Designing a nanobody against a STAS domain protein

An arginine stands out from a helix of the target, a STAS domain-containing protein from Azospirillum, beside a stretch of nonpolar side chains. Every structure and verdict on binding here comes from a prediction of the interface, untested by experiment.

Target: MVDRSNHTTIRFSGSVTFSQVEDAYDRLRDALFGQASVAVDCDQLAETDLGFVQTLIAARVSARRRDVAFSLKQPLAEPLLDVLRRGGFLNDPQHADFWTGGV

Starting nanobody: EVKLVESGGGLVQPGGSLRLSCAASGSISSFFAVGWYRQTPGKQRDLVADIFTPSLTDYGDSVKGRFTISRDNTKNTVYLQMNSLKPEDTAVYYCYGLLLSLREYWGQGTQVTVSS

Structure prediction before any mutation:
């Protein structure tokens, strides 16, 4: 019997852009294994781009497939919010609650 | 509307190889994720492999190291190379596409049978 009561937080800091997305996704995917929930903390994120946004969506899809709760610690760092605003992601009803934490 | 059509299934001996193809009628580059699921009768579909745009891959535990997913956007095709096939790999294999909106597209399935 797999015990899925474990919870973990994955932190990203500094620059997470196109050149880091494979490593970022691998960290997130590996964290989903054997967990009841995973939270992402980007409080110290200084630079990011669309590649990381897509990586977060991929991890959300992977978490849903595994019945793992997946969330972003609020409030989001401004570099991430900037990318989301410019890309229109905050207005997409399929993803808006994911980015805003339901608020 | 995009349609997905699988091909390459068939009967193969244990230890053998098959290559599945999935042709898309629209642009495959418009999908956020493309990949393969498989299903045996009476069971839920299981992830085999997929690619999240641009190149993030995921594999089911039972096929990792034996199967390789790839895509060719210029040919609008997703491939699944299946090596070291086992009887447990016998299933209907479905091509799968996911838009960023989370809308799903599925092919009709192709039978793979691994038997002596």
């Amino acid at each position: 019997m797999v015990d899925r009561s474990n919870h973990t937080t994955i932190r990203f800091s500094g620059s997470v852009t196109f050149s880091q997305v494979e490593d970022a996704y691998d960290r997130l995917r590996d964290a989903l294994f054997g967990q009841a929930s995973v939270a992402v903390d980007c409080d110290q994120l200084a630079e990011t781009d669309l590649g990381f946004v897509q990586t977060l969506i991929a991890a959300r899809v992977s978490a849903r497939r595994r019945d793992v709760a997946f969330s972003l610690k609020q409030p989001l760092a401004e570099p991430l919010l900037d990318v989301l605003r410019r890309g229109g992601f905050l207005n997409d009803p399929q993803h808006a609650d994911f980015w805003t934490g339901g608020v | 509307e995009v349609k997905l059509v699988e091909s390459g299934g068939g009967l193969v001996q244990p230890g053998g190889s098959l290559r599945l193809s999935c042709a898309a009628s629209g642009s495959i580059s418009s999908f956020f994720a493309v990949g393969w699921y498989r299903q045996t009768p009476g069971k839920q579909r299981d992830l085999v492999a997929d690619i999240f745009t641009p190149s993030l891959t995921d594999y089911g535990d039972s096929v990792k190291g034996r199967f390789t997913i790839s895509r060719d956007n210029t040919k609008n095709t997703v491939y699944l190379q299946m090596n070291s096939l086992k009887p447990e790999d016998t299933a209907v294999y479905y091509c799968y596409g996911l838009l960023l909106s989370l809308r799903e597209y599925w092919g009709q399935g192709t039978q793979v049978t691994v038997s002596s």

Numbering runs sequentially along each chain. That arginine, R65, initially meets binder Y37 and D50, while binder F32, F52 and L56 lie against the target's helices.

1. Binder L102, in CDR3, rests against target H95, while its neighbour R103 has no lasting partner. What does L102N+R103E do? Predicted binding is improved, and this becomes the running best. N102 only grazes target R64 and Q94, and E103 stays free. Binder Y96 gains contact with target R65, although binder L100 loses a backbone hydrogen bond to target H95. Neither change can be credited alone.

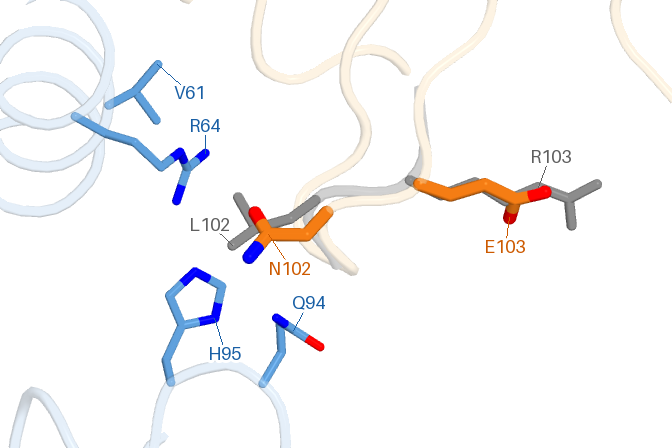
L102N+R103E, with old side chains gray, new ones orange, and target V61, R64, Q94 and H95 blue. Only one of the repeated predictions is pictured each time, with dashes for its possible hydrogen bonds; the description keeps to bonds found in a majority of the models.

2. Binder F32, in CDR1, covers target I57 and A58, and binder N102 brushes R64 and Q94. How does F32L+N102L fare? Predicted affinity falls sharply. L102 regains target H95, but L32 reaches only I57. Leucine probably covers this helix less fully than a ring, though the reversal at 102 may share the blame.

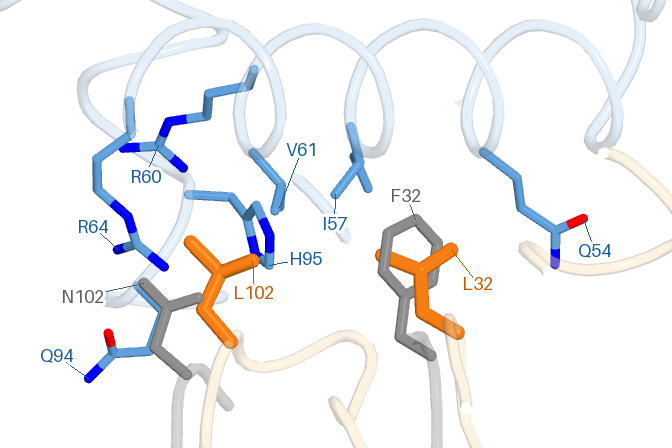
F32L+N102L beside target Q54, I57, V61, Q94 and H95.

3. In CDR2, binder F52 spans target Y25, A58 and V61. What follows from F52L+N102L, which also replaces the asparagine near target Q94? Predicted binding is greatly reduced. No reliable placement of the nanobody emerges, so there are no new contacts to read. The broad ring may be needed to bridge these residues, but this round does not isolate it.

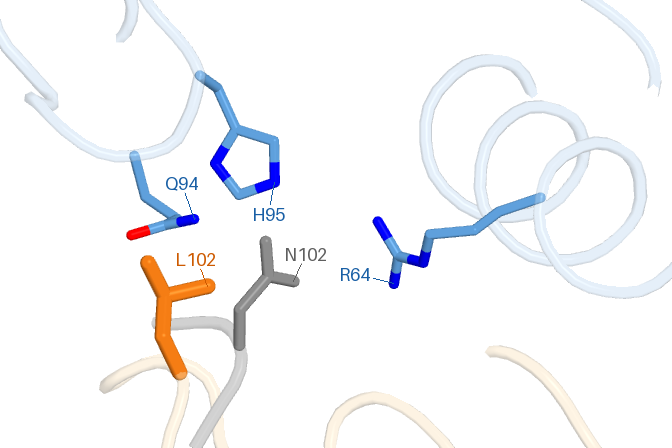
N102L near target R64, Q94 and H95, with the variant laid onto the earlier pose.

4. Binder D50 forms a salt bridge with target R65, and binder F32 lies on I57 and A58. What happens with two tyrosines, F32Y+D50Y? The pair is computed to be strongly unfavorable, and the binding position becomes uncertain. A hydroxyl on a nonpolar patch, crowding at 50, or both could be responsible.

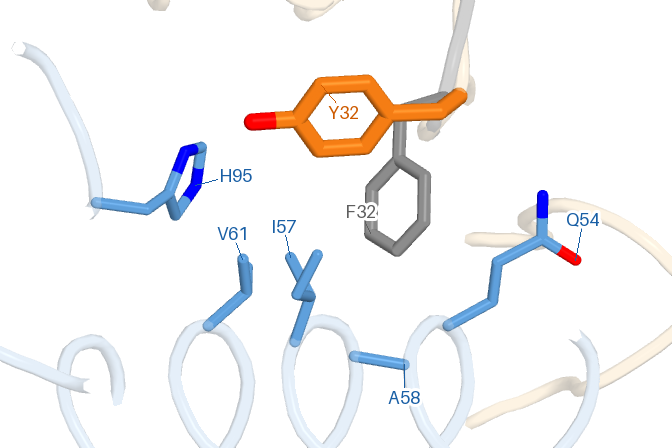
F32Y near target Q54, I57, A58 and V61, with the variant overlaid on the earlier pose.

5. What about F32N+N102Q, replacing the ring on target I57 and A58 and lengthening the amide near R64 and Q94? Predicted affinity decreases steeply. The nanobody shifts: N32 meets target Q54, while Q102 touches I57 and H95 and hydrogen-bonds to R60. Binder T57 and D58 lose their bonds to target R29 and R66. A small polar residue at 32 plausibly cannot hold the original seating.

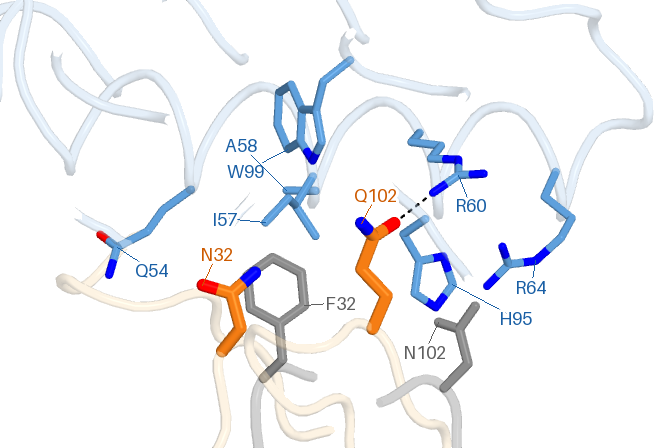
F32N+N102Q among target Q54, I57, A58, R60 and H95.

6. Binder Y96 leans on target R65 and hydrogen-bonds to it, while binder S101 skims Q94. Where does Y96K+S101A lead? Predicted binding is much reduced. K96 finds no stable partner, and A101 still skims Q94. A positive charge brought near the arginine is a likely cause, though the alanine may contribute.

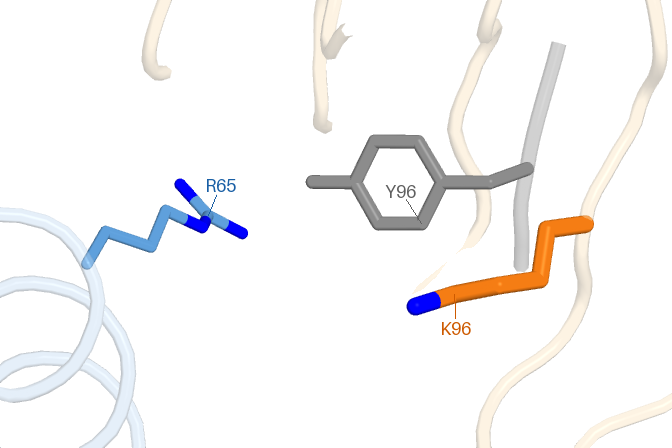
Y96K beside target R65.

7. Binder T57 hydrogen-bonds to target R29 through its backbone. Does T57I make a difference? Predicted affinity rises, and the change joins the running best. The backbone bond persists, while binder F32, S55 and L56 pick up target V61, E22 and V21, respectively. The isoleucine gains no partner itself, so any effect on the loop's shape is conjecture.

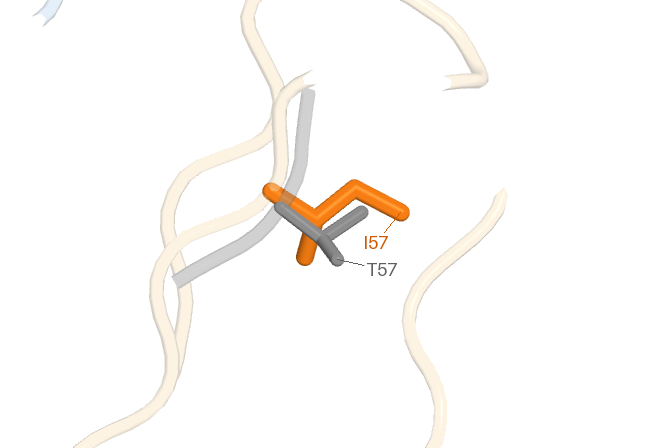
T57I on the binder, with no target residue close enough to draw.

8. What if Y96G removes the side chain that touches and hydrogen-bonds to target R65? Predicted binding is essentially unchanged, and the running best keeps Y96. Glycine loses that contact, while the backbone of binder Y59 gains a bond to target R66. The tyrosine seems dispensable, suggesting that round 6 suffers from what it introduces.

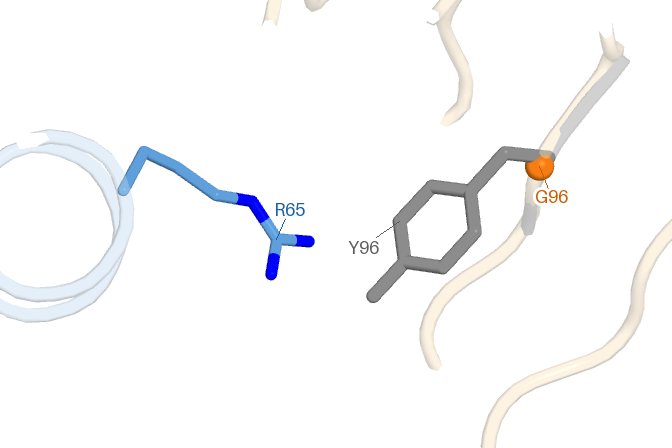
Y96G beside target R65.

9. Binder L100 sits against target I57 and H95. Does moving its branch point with L100I matter? Predicted affinity holds about level, so leucine stays. I100 touches the same pair, and this spot apparently accepts either nonpolar shape.

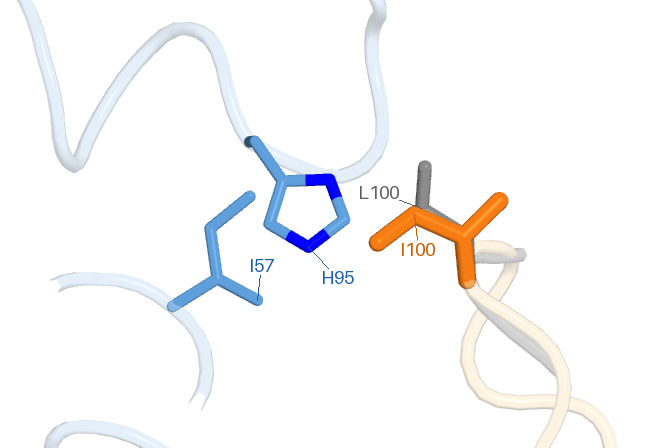
L100I against target I57 and H95.

10. Binder F32 now touches target Q54, I57, A58 and V61. What is the effect of F32A? It is computed to be highly unfavorable, leaving no dependable pose. This single change isolates position 32: a methyl group presumably cannot replace the broad surface that the ring lays across the helix.

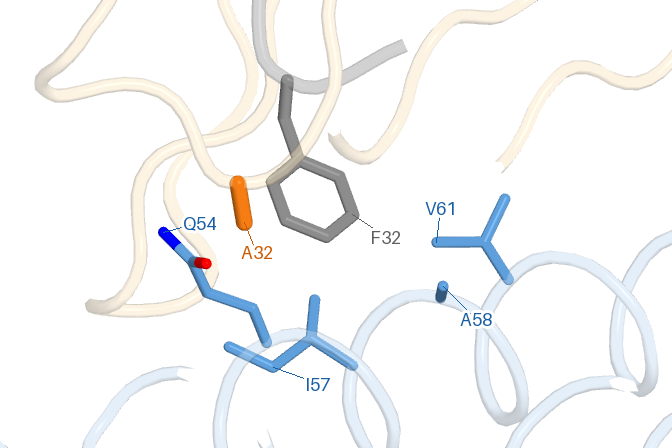
F32A facing target Q54, I57, A58 and V61.

11. Binder I57 bonds through its backbone to target R29, and binder L100 contacts the target's own I57 and H95. How does I57T+L100I compare? Predicted affinity decreases. T57 keeps the backbone bond, while I100 loses target H95. Since L100I alone is neutral, the return to threonine is the likelier cause, in agreement with round 7.

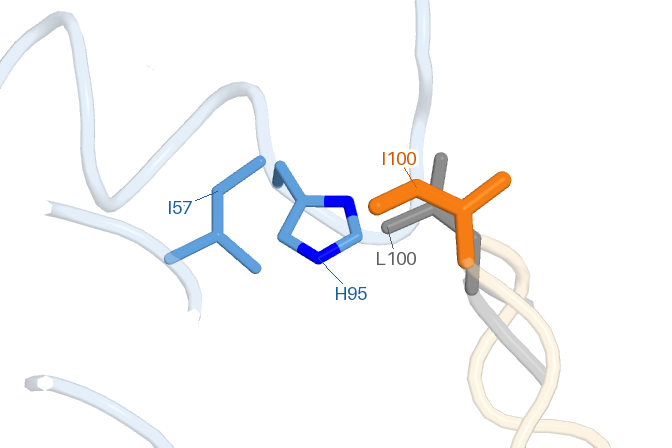
L100I, one of the paired changes, near target I57 and H95.

12. Binder S101 lightly touches target Q94, to which binder N102 now hydrogen-bonds. What comes of S101N+N102L? Predicted affinity falls a long way. N101 grazes target D92, Q94 and H95, and L102 trades the hydrogen bond for contact with H95. This fits a preference for asparagine at 102, although the change at 101 may add to the loss.

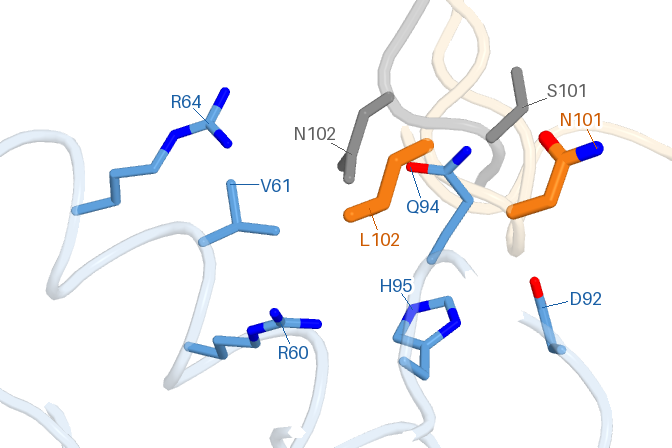
S101N+N102L near target R64, D92, Q94 and H95.

13. Binder D50 pairs with target R65, and binder S55 touches E22. Which way does D50Y+S55T move things? Predicted binding is reduced severely. Y50 lies against R65 without a salt bridge, T55 hardly reaches E22, and binder I57 loses its bond to target R29. Bulk at 50 may displace CDR2, though the two changes are not separated.

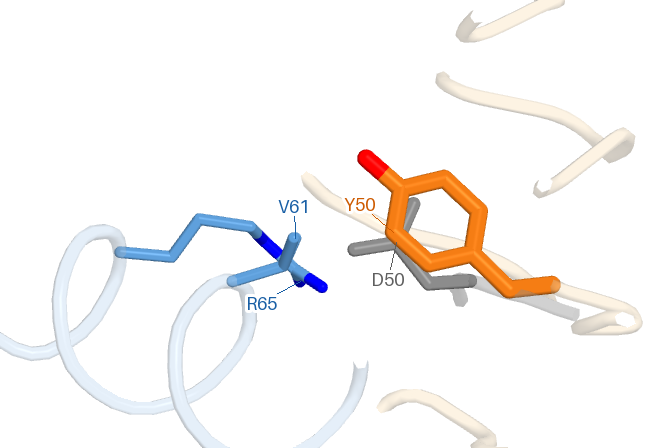
D50Y beside target V61 and R65.

14. Binder P54 has no steady partner, while D50 still holds its salt bridge to target R65. What does D50N+P54L bring? Predicted affinity increases, giving a new running best. N50 gives up the bridge and merely brushes target V61, but L54 settles against target F18, V21 and G51. Burying this nonpolar patch plausibly outweighs the lost charge pair, although neither change is tested alone.

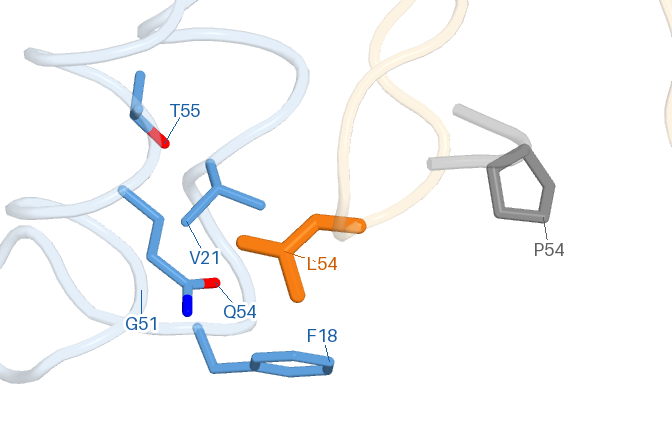
P54L near target F18, V21 and G51, with the old binder laid onto the new pose.

15. Neither binder S55 nor L99 now keeps contact with the target. What results from S55G+L99R? Predicted binding is about the same, and the running best stands. G55 and R99 also lack steady partners, which probably explains why such different chemistry is tolerated.

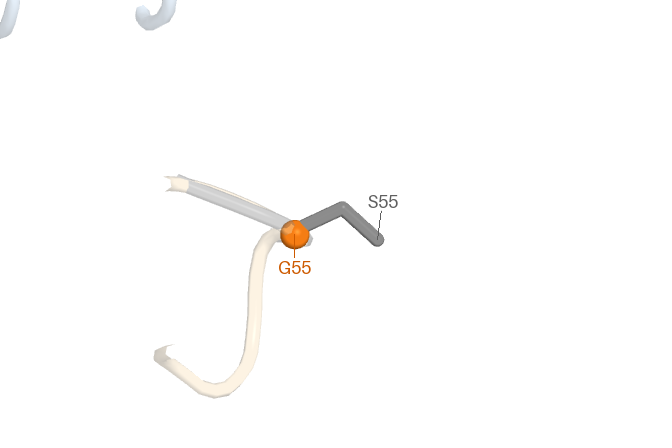
S55G, with no target residue near enough to show.

16. Binder F32 covers target Q54, I57 and A58, while binder N50 just reaches V61. How does F32L+N50Q turn out? The pair is computed to be very unfavorable. L32 retains only target I57, Q50 grazes S62, and binder E104 loses a salt bridge to target R65. The shrunken contact at 32 echoes round 2 and is the likelier cause, though the longer amide may also count.

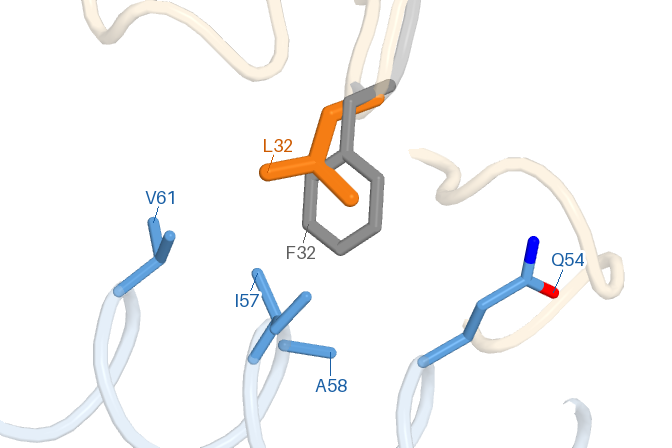
F32L facing target Q54, I57, A58 and V61.

The best design overall comes from round 14 and carries D50N+P54L+T57I+L102N+R103E. Its predicted binding is greatly improved over the start, and its interface is modelled with confidence.

Final nanobody: EVKLVESGGGLVQPGGSLRLSCAASGSISSFFAVGWYRQTPGKQRDLVANIFTLSLIDYGDSVKGRFTISRDNTKNTVYLQMNSLKPEDTAVYYCYGLLLSNEEYWGQGTQVTVSS

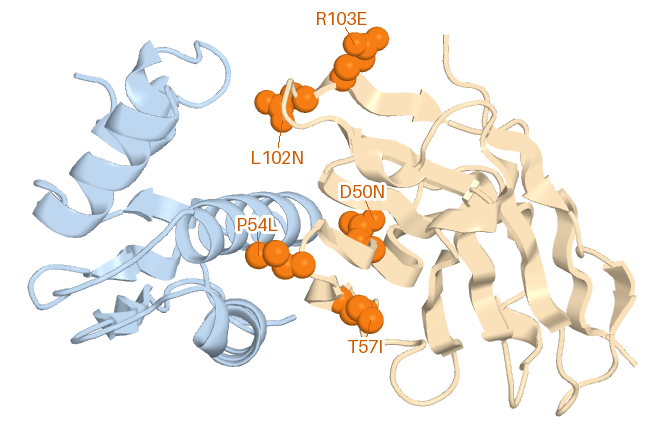
The whole final complex, with the target pale blue, the binder pale orange, and side chains that differ from the start as orange spheres.

So what does this target want from a binder? The predictions favor broad nonpolar cover of its helices. The clearest case is phenylalanine at binder 32, over target Q54, I57 and A58, probably joined by another at 52, over A58 and V61. Binder leucines 54 and 56 extend the cover to target F18, V21 and Y25, leucine 98 meets V61, and either leucine or isoleucine serves at 100.

Polar contacts surround this core. Binder Y37, Y96 and E104 engage target R65, binder D58 pairs with target R66, and the CDR2 backbone bonds to target R29 and R66. The predictions prefer isoleucine to threonine at binder 57 and, less certainly, favor asparagine at 102. They tolerate losing the ring at 96 and, alongside L54, the charge at 50. They disfavor shrinking F32 and, on the evidence of paired changes only, leucine at 52 or 102, tyrosine at 50, and a positive charge at 96 near target R65.